The starting design is an antibody Fv whose heavy chain (HC) and light chain (LC) sit against a mostly helical surface of a GST N-terminal domain-containing protein from Pseudomonadota. All structures and binding outcomes here are computed, not measured.

Target: MATELGHKLTLEPIAASPVAPEPHPDLLAVNPLGKVPALQLPSGRVLYGSQVICRYLGQGTPFYPDGDAHWDAVTREALADGLVDAALLARYENHLRPEALRWSDWAKGQMAKVNRALDAMEATRPDAARFDIGDVATGCALGYLDFRYPEIDWRGQYPHLQAFAGIIFARDSFRDTVPA

Starting design: VH: EVQLQESGPSLVKPSQTLSLTCSVTGDSNEYNSSSWIRKFPGNKLEYMGYIRYNGVTQYHPSLKSRISITRDTSKNQYYLQLNSVTTEDTATYYCARNSLKYWGQGTSVTVSS VL: DIVLTQSPATLSVTPGDSVSLSCRASQSVFSYLHWYQQKSHESPRLLIKYANQLLSGIPSRFSGSGSGTDFTLSINSVETEDFGMYFCQQNFGGQWTFGGGTKLEIK

Here is the predicted structure of the unmutated complex.
Amino acid sequence: MATELGHKLTLEPIAASPVAPEPHPDLLAVNPLGKVPALQLPSGRVLYGSQVICRYLGQGTPFYPDGDAHWDAVTREALADGLVDAALLARYENHLRPEALRWSDWAKGQMAKVNRALDAMEATRPDAARFDIGDVATGCALGYLDFRYPEIDWRGQYPHLQAFAGIIFARDSFRDTVPA
Amino acid sequence: EVQLQESGPSLVKPSQTLSLTCSVTGDSNEYNSSSWIRKFPGNKLEYMGYIRYNGVTQYHPSLKSRISITRDTSKNQYYLQLNSVTTEDTATYYCARNSLKYWGQGTSVTVSS
Amino acid sequence: DIVLTQSPATLSVTPGDSVSLSCRASQSVFSYLHWYQQKSHESPRLLIKYANQLLSGIPSRFSGSGSGTDFTLSINSVETEDFGMYFCQQNFGGQWTFGGGTKLEIK
Repeated sequence: MATELGHKLTLEPIAASPVAPEPHPDLLAVNPLGKVPALQLPSGRVLYGSQVICRYLGQGTPFYPDGDAHWDAVTREALADGLVDAALLARYENHLRPEALRWSDWAKGQMAKVNRALDAMEATRPDAARFDIGDVATGCALGYLDFRYPEIDWRGQYPHLQAFAGIIFARDSFRDTVPA
Repeated sequence: EVQLQESGPSLVKPSQTLSLTCSVTGDSNEYNSSSWIRKFPGNKLEYMGYIRYNGVTQYHPSLKSRISITRDTSKNQYYLQLNSVTTEDTATYYCARNSLKYWGQGTSVTVSS
Repeated sequence: DIVLTQSPATLSVTPGDSVSLSCRASQSVFSYLHWYQQKSHESPRLLIKYANQLLSGIPSRFSGSGSGTDFTLSINSVETEDFGMYFCQQNFGGQWTFGGGTKLEIK
């Protein structure tokens, strides 16, 4: 978001884990949930939550269009964020929870949400030329799957998402922020 | 390990319907799609189409009027029907899964009177 | 259809040689190109997905490169088990196509 709008940010990387006994003290000082991301403004005000930060940075821009287009864009954002949330929960269950305590049916339920969300995204026939907050979030969700779920070949099953991602991932904002 | 096995007739007469079955074992990922591919004499491969976990199909346009791909999830089986076959449909038919990552052994089908 | 042209049609080499196989697309497929090996009486085996991603279990002597319209499969120090047919395949959009193949054979 910020790169697309030409904003300058100073990044402070902080590790966060749902199983860590104590969150990083600097993160708790700015976000009581102990979660990333958090944005500190020059005034000293802190915003936390990715949707809140994105809204702050992008309000009044084409990323948040008016009228019916607005509700379409933020609904698509919610779908993409929900996909990532479900994938994250399944990953935590399968990789962080002690093996004897894992609940396979619950993890399968999370992956069912991921696959239904992919079906819904494909059905919307995403338009890379539009590029609103819903499209940004969709691109980020697909990038997350590439990073943490490389076994999911969504490009092979979803030709509209494939075409969309081919254009979106070529943008400087996506290419320069690929996780490692 | 994911294993796929094609089965069906090895000889089909022109104008009849070719029907093949793909049996899948060992695949824990129910969301993988299943595909059909054929290899003609002369080593030319042709992608025929797929079916997704929810029944949505996509077919090669040249085959769309003659092809049907269906599934039975209770048997973990996938089916190919190709109507009105000609001698040009003589090929080895493969089923595949997970975007052509896993392939069956192939079954040779000859279309001849 | 996007036509994939593989060259050469046949490549005769001695074990230990290093080789490169070419695949050229009639229009850009970005990085949506994959390489398969098919030995006599076997089904195709996926070697490389998305131009350069080596599948698990495939020897590191195999590598892929290229994007857009020009792609290369490289085999460093060919072994006797590598002889057979090699196909490229594109999955850009909904109409997937294969190349005509390159036969890698012993000299």

Numbering is sequential along each chain. Residues marked HC or LC are the binder's, and all others are the target's.

HC Tyr31 rests against Ala112 and Asn115. In CDR-H2, HC Tyr53 and HC Asn54 hydrogen-bond to Asp119, while HC Tyr50 and HC Arg52 bond to the Gln157 backbone. HC Ser99 and LC Tyr50 meet Asp153, and LC Tyr32 lies against Arg155 and Gln162.

## Step 1: CDR-L1

Problem: What does LC Tyr32His do to predicted binding?

Solution: It becomes much weaker. Tyrosine lies against Arg155 and Gln162 and hydrogen-bonds to the Gln162 backbone. Histidine may be too short to do the same, though no reliable pose emerges to confirm this.

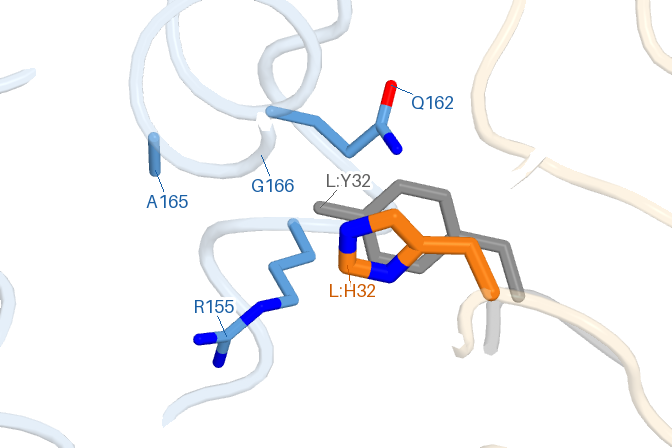
LC Tyr32His near Arg155 and Gln162, with the old side chain gray, the new one orange and target residues blue. The close-ups each come from a single predicted structure, whose polar contacts are dashed; the text goes by what most predictions agree on, which may be fewer bonds.

## Step 2: CDR-H1

Problem: How does HC Tyr31Met fare?

Solution: Predicted binding is weaker. Methionine keeps Asn115, trades Ala112 for Met111 and Ile152, and makes a backbone hydrogen bond to Gln157, while HC Tyr53 stops packing against Asp119. A flexible chain may support this region less well than a flat ring.

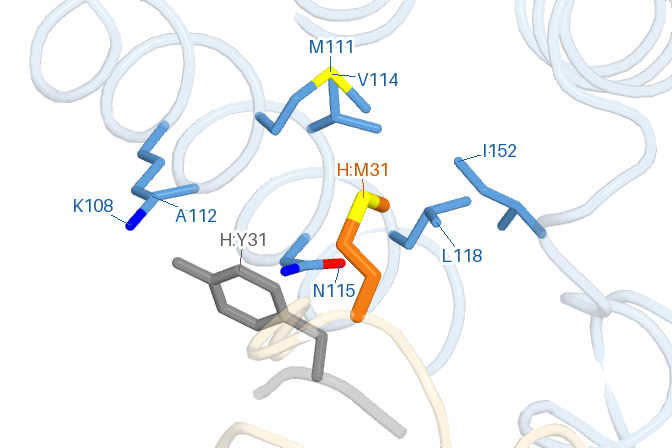
HC Tyr31Met with Met111, Ala112, Asn115 and Ile152.

## Step 3: CDR-H3 and CDR-L1

Problem: What follows from HC Ser99Arg with LC Tyr32Ile?

Solution: The pair gives much weaker predicted binding. It replaces the hydroxyls that bond to Asp153 and the Gln162 backbone. Arginine could in principle pair with Asp153, but the modelled complex is too uncertain to read, and neither change can be singled out.

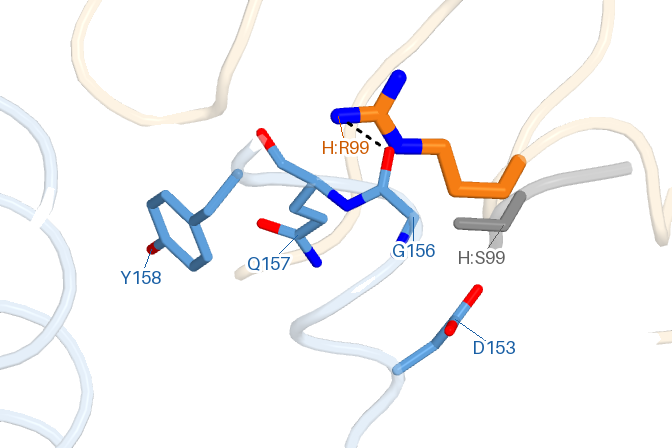
HC Ser99Arg near Asp153 and Gln157.

## Step 4: CDR-L2

Problem: How does LC Tyr50Leu affect the design?

Solution: Predicted binding is stronger, and the change is kept. Tyrosine touches Arg155 and hydrogen-bonds to Asp153, whereas leucine contacts only Arg155. A compact nonpolar group may fit better against arginine's hydrocarbon stem, and Asp153 still has HC Ser99 as a partner.

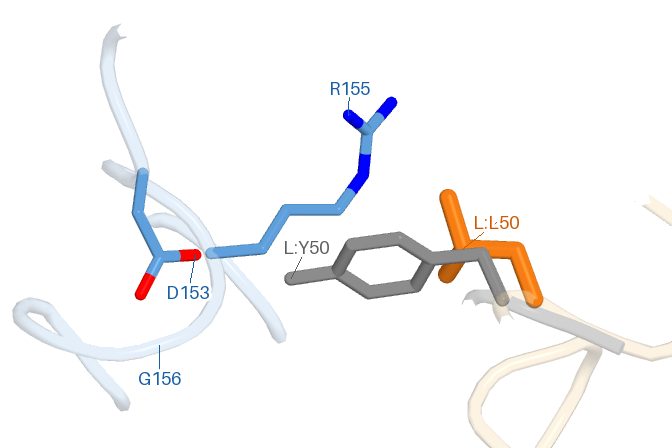
LC Tyr50Leu beside Asp153 and Arg155.

## Step 5: CDR-L1 and CDR-L3

Problem: What happens with LC Leu33Val and LC Phe92Leu together?

Solution: They strengthen predicted binding, and both carry forward. LC residue 33 has no lasting target contact in either form. LC Phe92 rests on Ala163, while leucine only grazes Gln162. These contacts do not explain the gain, and the credit cannot be divided.

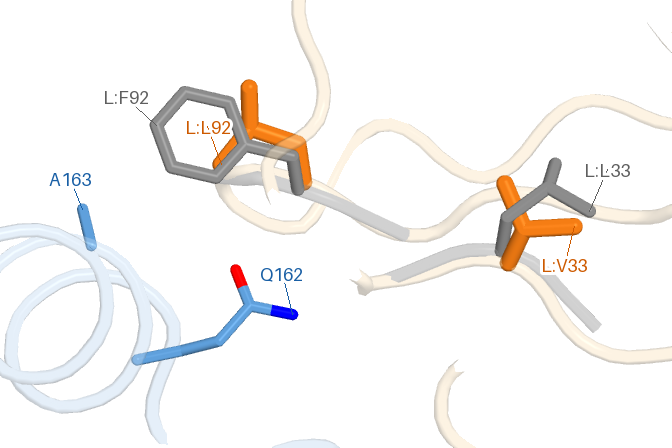
LC Phe92Leu and LC Leu33Val with Gln162 and Ala163.

## Step 6: CDR-H2

Problem: How does HC Tyr53His compare with the best design so far?

Solution: Predicted binding is about the same, so tyrosine stays. Histidine keeps the hydrogen bond to Asp119, but the packing against Asn115 and Asp119 goes, as does the bond from HC Asn54. A polar ring reaching the carboxylate seems sufficient.

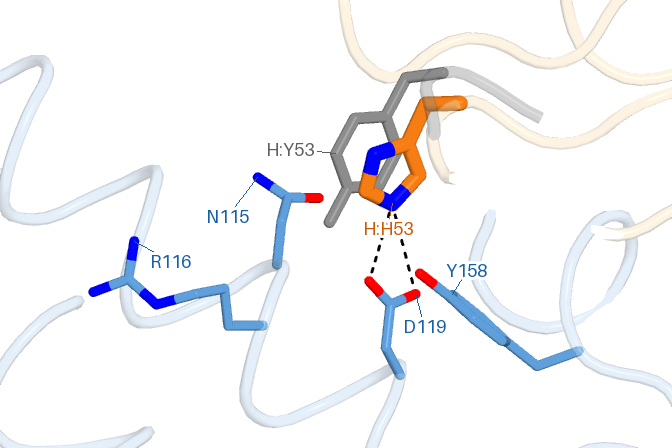
HC Tyr53His near Asn115 and Asp119.

## Step 7: CDR-L1

Problem: What does LC Tyr32Ile do by itself?

Solution: It weakens predicted binding. In the best design so far, tyrosine touches Gln162 and Gly166 and hydrogen-bonds to their backbones. Isoleucine, lacking a polar tip, merely touches Gln162. LC Phe30 also loses Gly166 and Ile167, suggesting that tyrosine helps seat the loop.

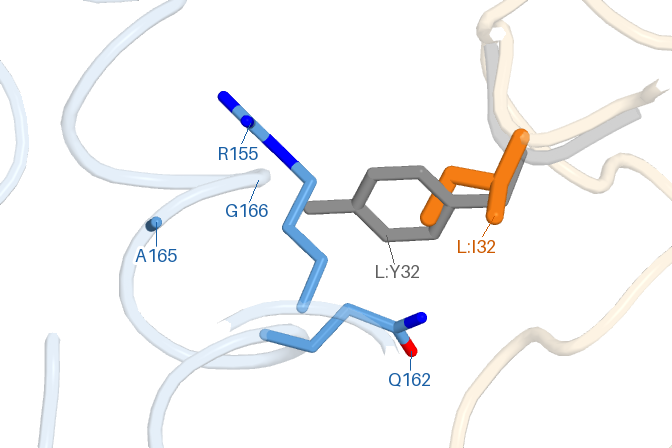
LC Tyr32Ile with Gln162 and Gly166.

## Step 8: CDR-H2

Problem: What is the effect of HC Tyr53Asn?

Solution: Weaker binding is predicted. Asparagine gives up Asn115 and Asp119 and just brushes Gln157. It can donate hydrogen bonds, but apparently lacks the reach or shape that lets tyrosine and histidine meet Asp119.

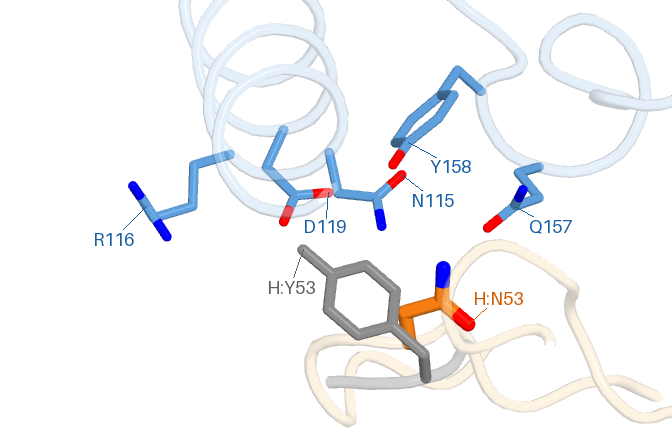
HC Tyr53Asn with Asn115, Asp119 and Gln157.

## Step 9: CDR-L1

Problem: How does the design respond to LC Tyr32Arg?

Solution: Predicted binding is far weaker. Tyrosine's contacts with Gln162 and Gly166 give way to an unsettled pose. Arginine is long and polar, but it lacks the aromatic ring, and nearby Arg155 may repel its charge.

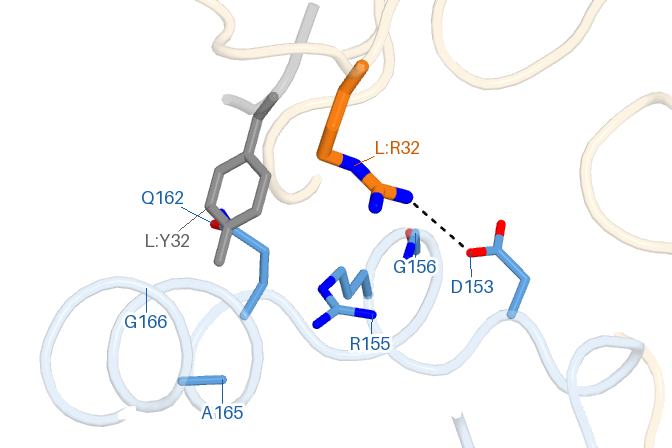
LC Tyr32Arg near Arg155, Gln162 and Gly166.

## Step 10: CDR-H2 and CDR-L1

Problem: What comes of combining HC Tyr53His with LC Phe30Tyr?

Solution: The combination is predicted to bind more weakly. Histidine again bonds to Asp119, while LC Tyr30 keeps phenylalanine's contact with Gly166 but loses Ile167. Since histidine alone is neutral, the added hydroxyl is the likelier cause, perhaps suiting this nonpolar patch poorly.

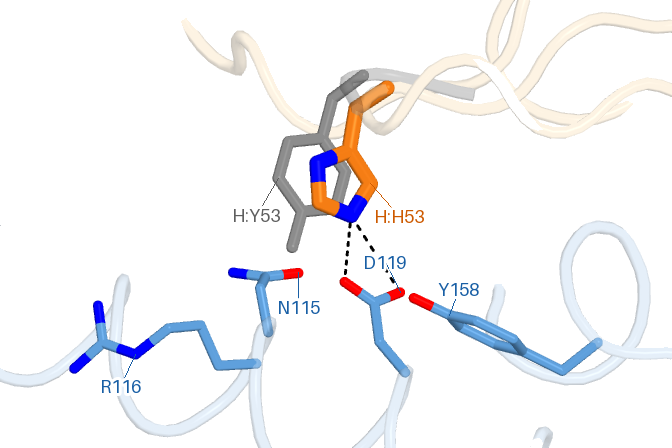
HC Tyr53His beside Asn115, Arg116 and Asp119.

## Step 11: CDR-L1

Problem: Where does LC Tyr32Met leave predicted binding?

Solution: It ends up much weaker. Methionine lies against Arg155 and Gln162 but makes none of tyrosine's backbone hydrogen bonds, and LC Phe30 loses Gly166 and Ile167. Nonpolar bulk alone seems inadequate here.

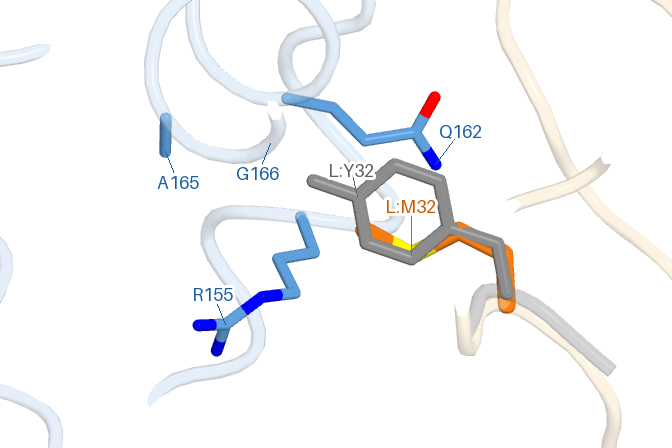
LC Tyr32Met with Arg155, Gln162 and Gly166.

## Step 12: CDR-L1 and CDR-L2

Problem: How do LC Tyr32Gln and LC Leu50Ile fare together?

Solution: Predicted binding weakens sharply. Glutamine touches and hydrogen-bonds to Gln162, but tyrosine's backbone bonds are gone. Isoleucine, branched nearer the main chain than leucine, scarcely reaches Arg155. Either loss could contribute.

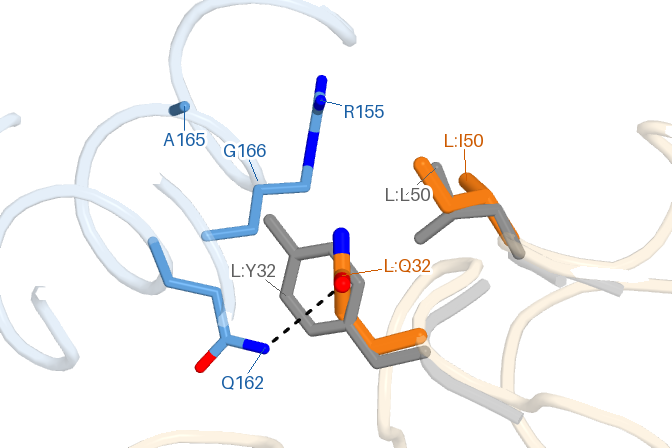
LC Tyr32Gln and LC Leu50Ile near Arg155 and Gln162.

## Step 13: CDR-H2 and CDR-L1

Problem: What do HC Tyr53Arg and LC Phe30Val produce?

Solution: The result is much weaker predicted binding. Arginine keeps Asn115, forms a salt bridge with Asp119, touches Gln157 and hydrogen-bonds to Tyr158. However, the smaller valine loses Ile167, and HC Ser33 stops packing against Gln157. Neither change is isolated, but a salt bridge evidently guarantees no overall gain.

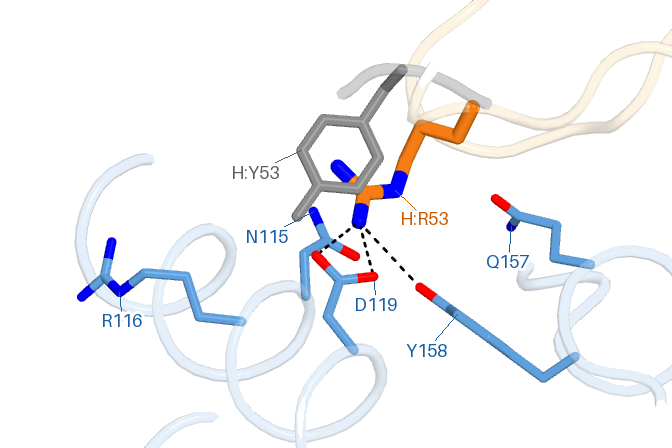
HC Tyr53Arg with Asn115, Asp119, Gln157 and Tyr158.

## Step 14: CDR-H3

Problem: What is the outcome of HC Asn98Glu?

Solution: Predicted binding is essentially unchanged, and asparagine remains. Both side chains only skim Glu151 and Asp153, probably too loosely for the added negative charge to matter.

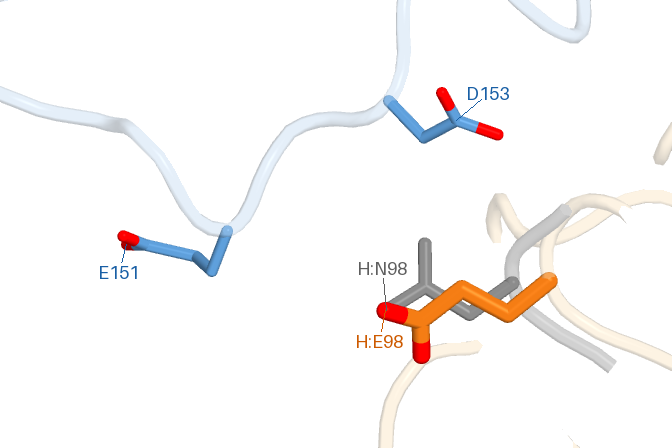
HC Asn98Glu near Glu151 and Asp153.

## Step 15: CDR-L3

Problem: How does LC Gly94Lys play out?

Solution: It makes predicted binding weaker. Glycine lightly touches Pro159 and Gln162, while lysine finds no stable partner. LC Asn91 loses a hydrogen bond to Gln162, LC Tyr32 its packing against Gly166, and LC Phe30 its contact with Ile167. Glycine may permit a loop shape that supports these contacts.

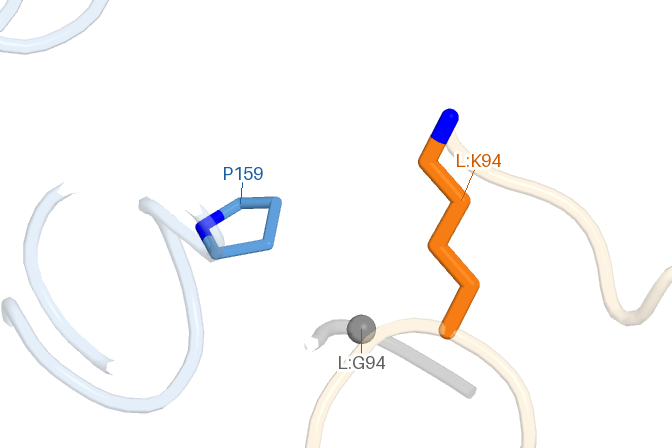
LC Gly94Lys near Pro159.

## Step 16: CDR-H3

Problem: What does HC Leu100Gly do?

Solution: Stronger binding is predicted, and glycine is adopted. Neither residue holds a target contact, while HC Tyr31 loses a backbone bond to Gln157 and LC Trp96 leaves Gly156. The contacts do not account for the gain, which may come indirectly from loop shape.

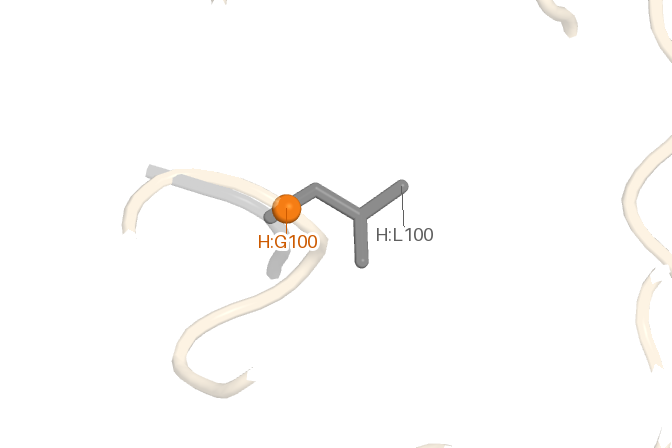
Close-up of HC Leu100Gly.

## Step 17: CDR-L1

Problem: With HC Gly100 in place, how does LC Tyr32Met fare?

Solution: Predicted binding is weaker. Methionine touches only Gln162, giving up Arg155 and the backbone bonds to Gln162 and Gly166, and LC Phe30 again loses Ile167. The hydroxyl-tipped ring still appears to suit this site better.

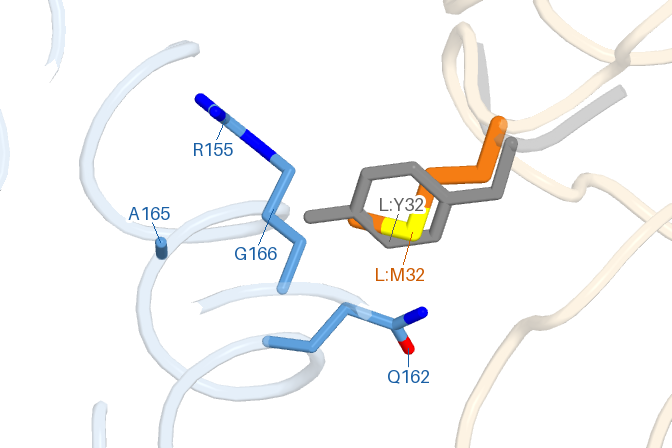
LC Tyr32Met beside Arg155, Gln162 and Gly166.

## What the target wants

The best design overall carries HC Leu100Gly, LC Leu33Val, LC Tyr50Leu and LC Phe92Leu. Its modelled interface is confident, and its predicted binding is much stronger than the starting design's.

Final design: VH: EVQLQESGPSLVKPSQTLSLTCSVTGDSNEYNSSSWIRKFPGNKLEYMGYIRYNGVTQYHPSLKSRISITRDTSKNQYYLQLNSVTTEDTATYYCARNSGKYWGQGTSVTVSS VL: DIVLTQSPATLSVTPGDSVSLSCRASQSVFSYVHWYQQKSHESPRLLIKLANQLLSGIPSRFSGSGSGTDFTLSINSVETEDFGMYFCQQNLGGQWTFGGGTKLEIK

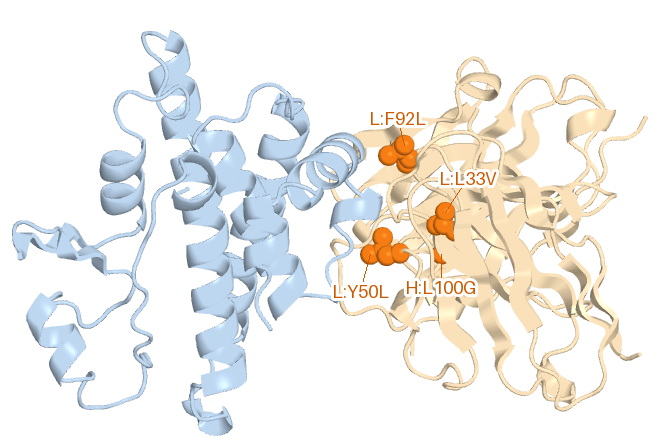
The final complex, with the target pale blue, the binder pale orange and side chains that differ from the start as orange spheres.

The predictions most clearly favor LC Tyr32, whose ring lies against Arg155 and Gln162 and which hydrogen-bonds to the Gln162 and Gly166 backbones. Every design replacing it is predicted to bind more weakly. Nearby, they favor leucine at LC 50 against Arg155 and, less certainly, a nonpolar ring at LC 30 over Gly166 and Ile167.

On the heavy chain, they favor tyrosine at HC 31 against Asn115 and a hydrogen-bonding ring, tyrosine or histidine, at HC 53 facing Asp119. The final model also uses HC Ser33, HC Tyr50 and HC Arg52 at Gln157, HC Arg52 and HC Asn54 at Asp119, HC Ser99 at Asp153, and LC Asn91 and LC Gly93 at Gln162, though none of these is tested alone.

Away from the main contacts, the predictions favor glycine at HC 100 and LC 94, and LC Val33 with LC Leu92 as a pair. They argue against methionine at HC 31, asparagine at HC 53, lysine at LC 94, and giving up LC Tyr32.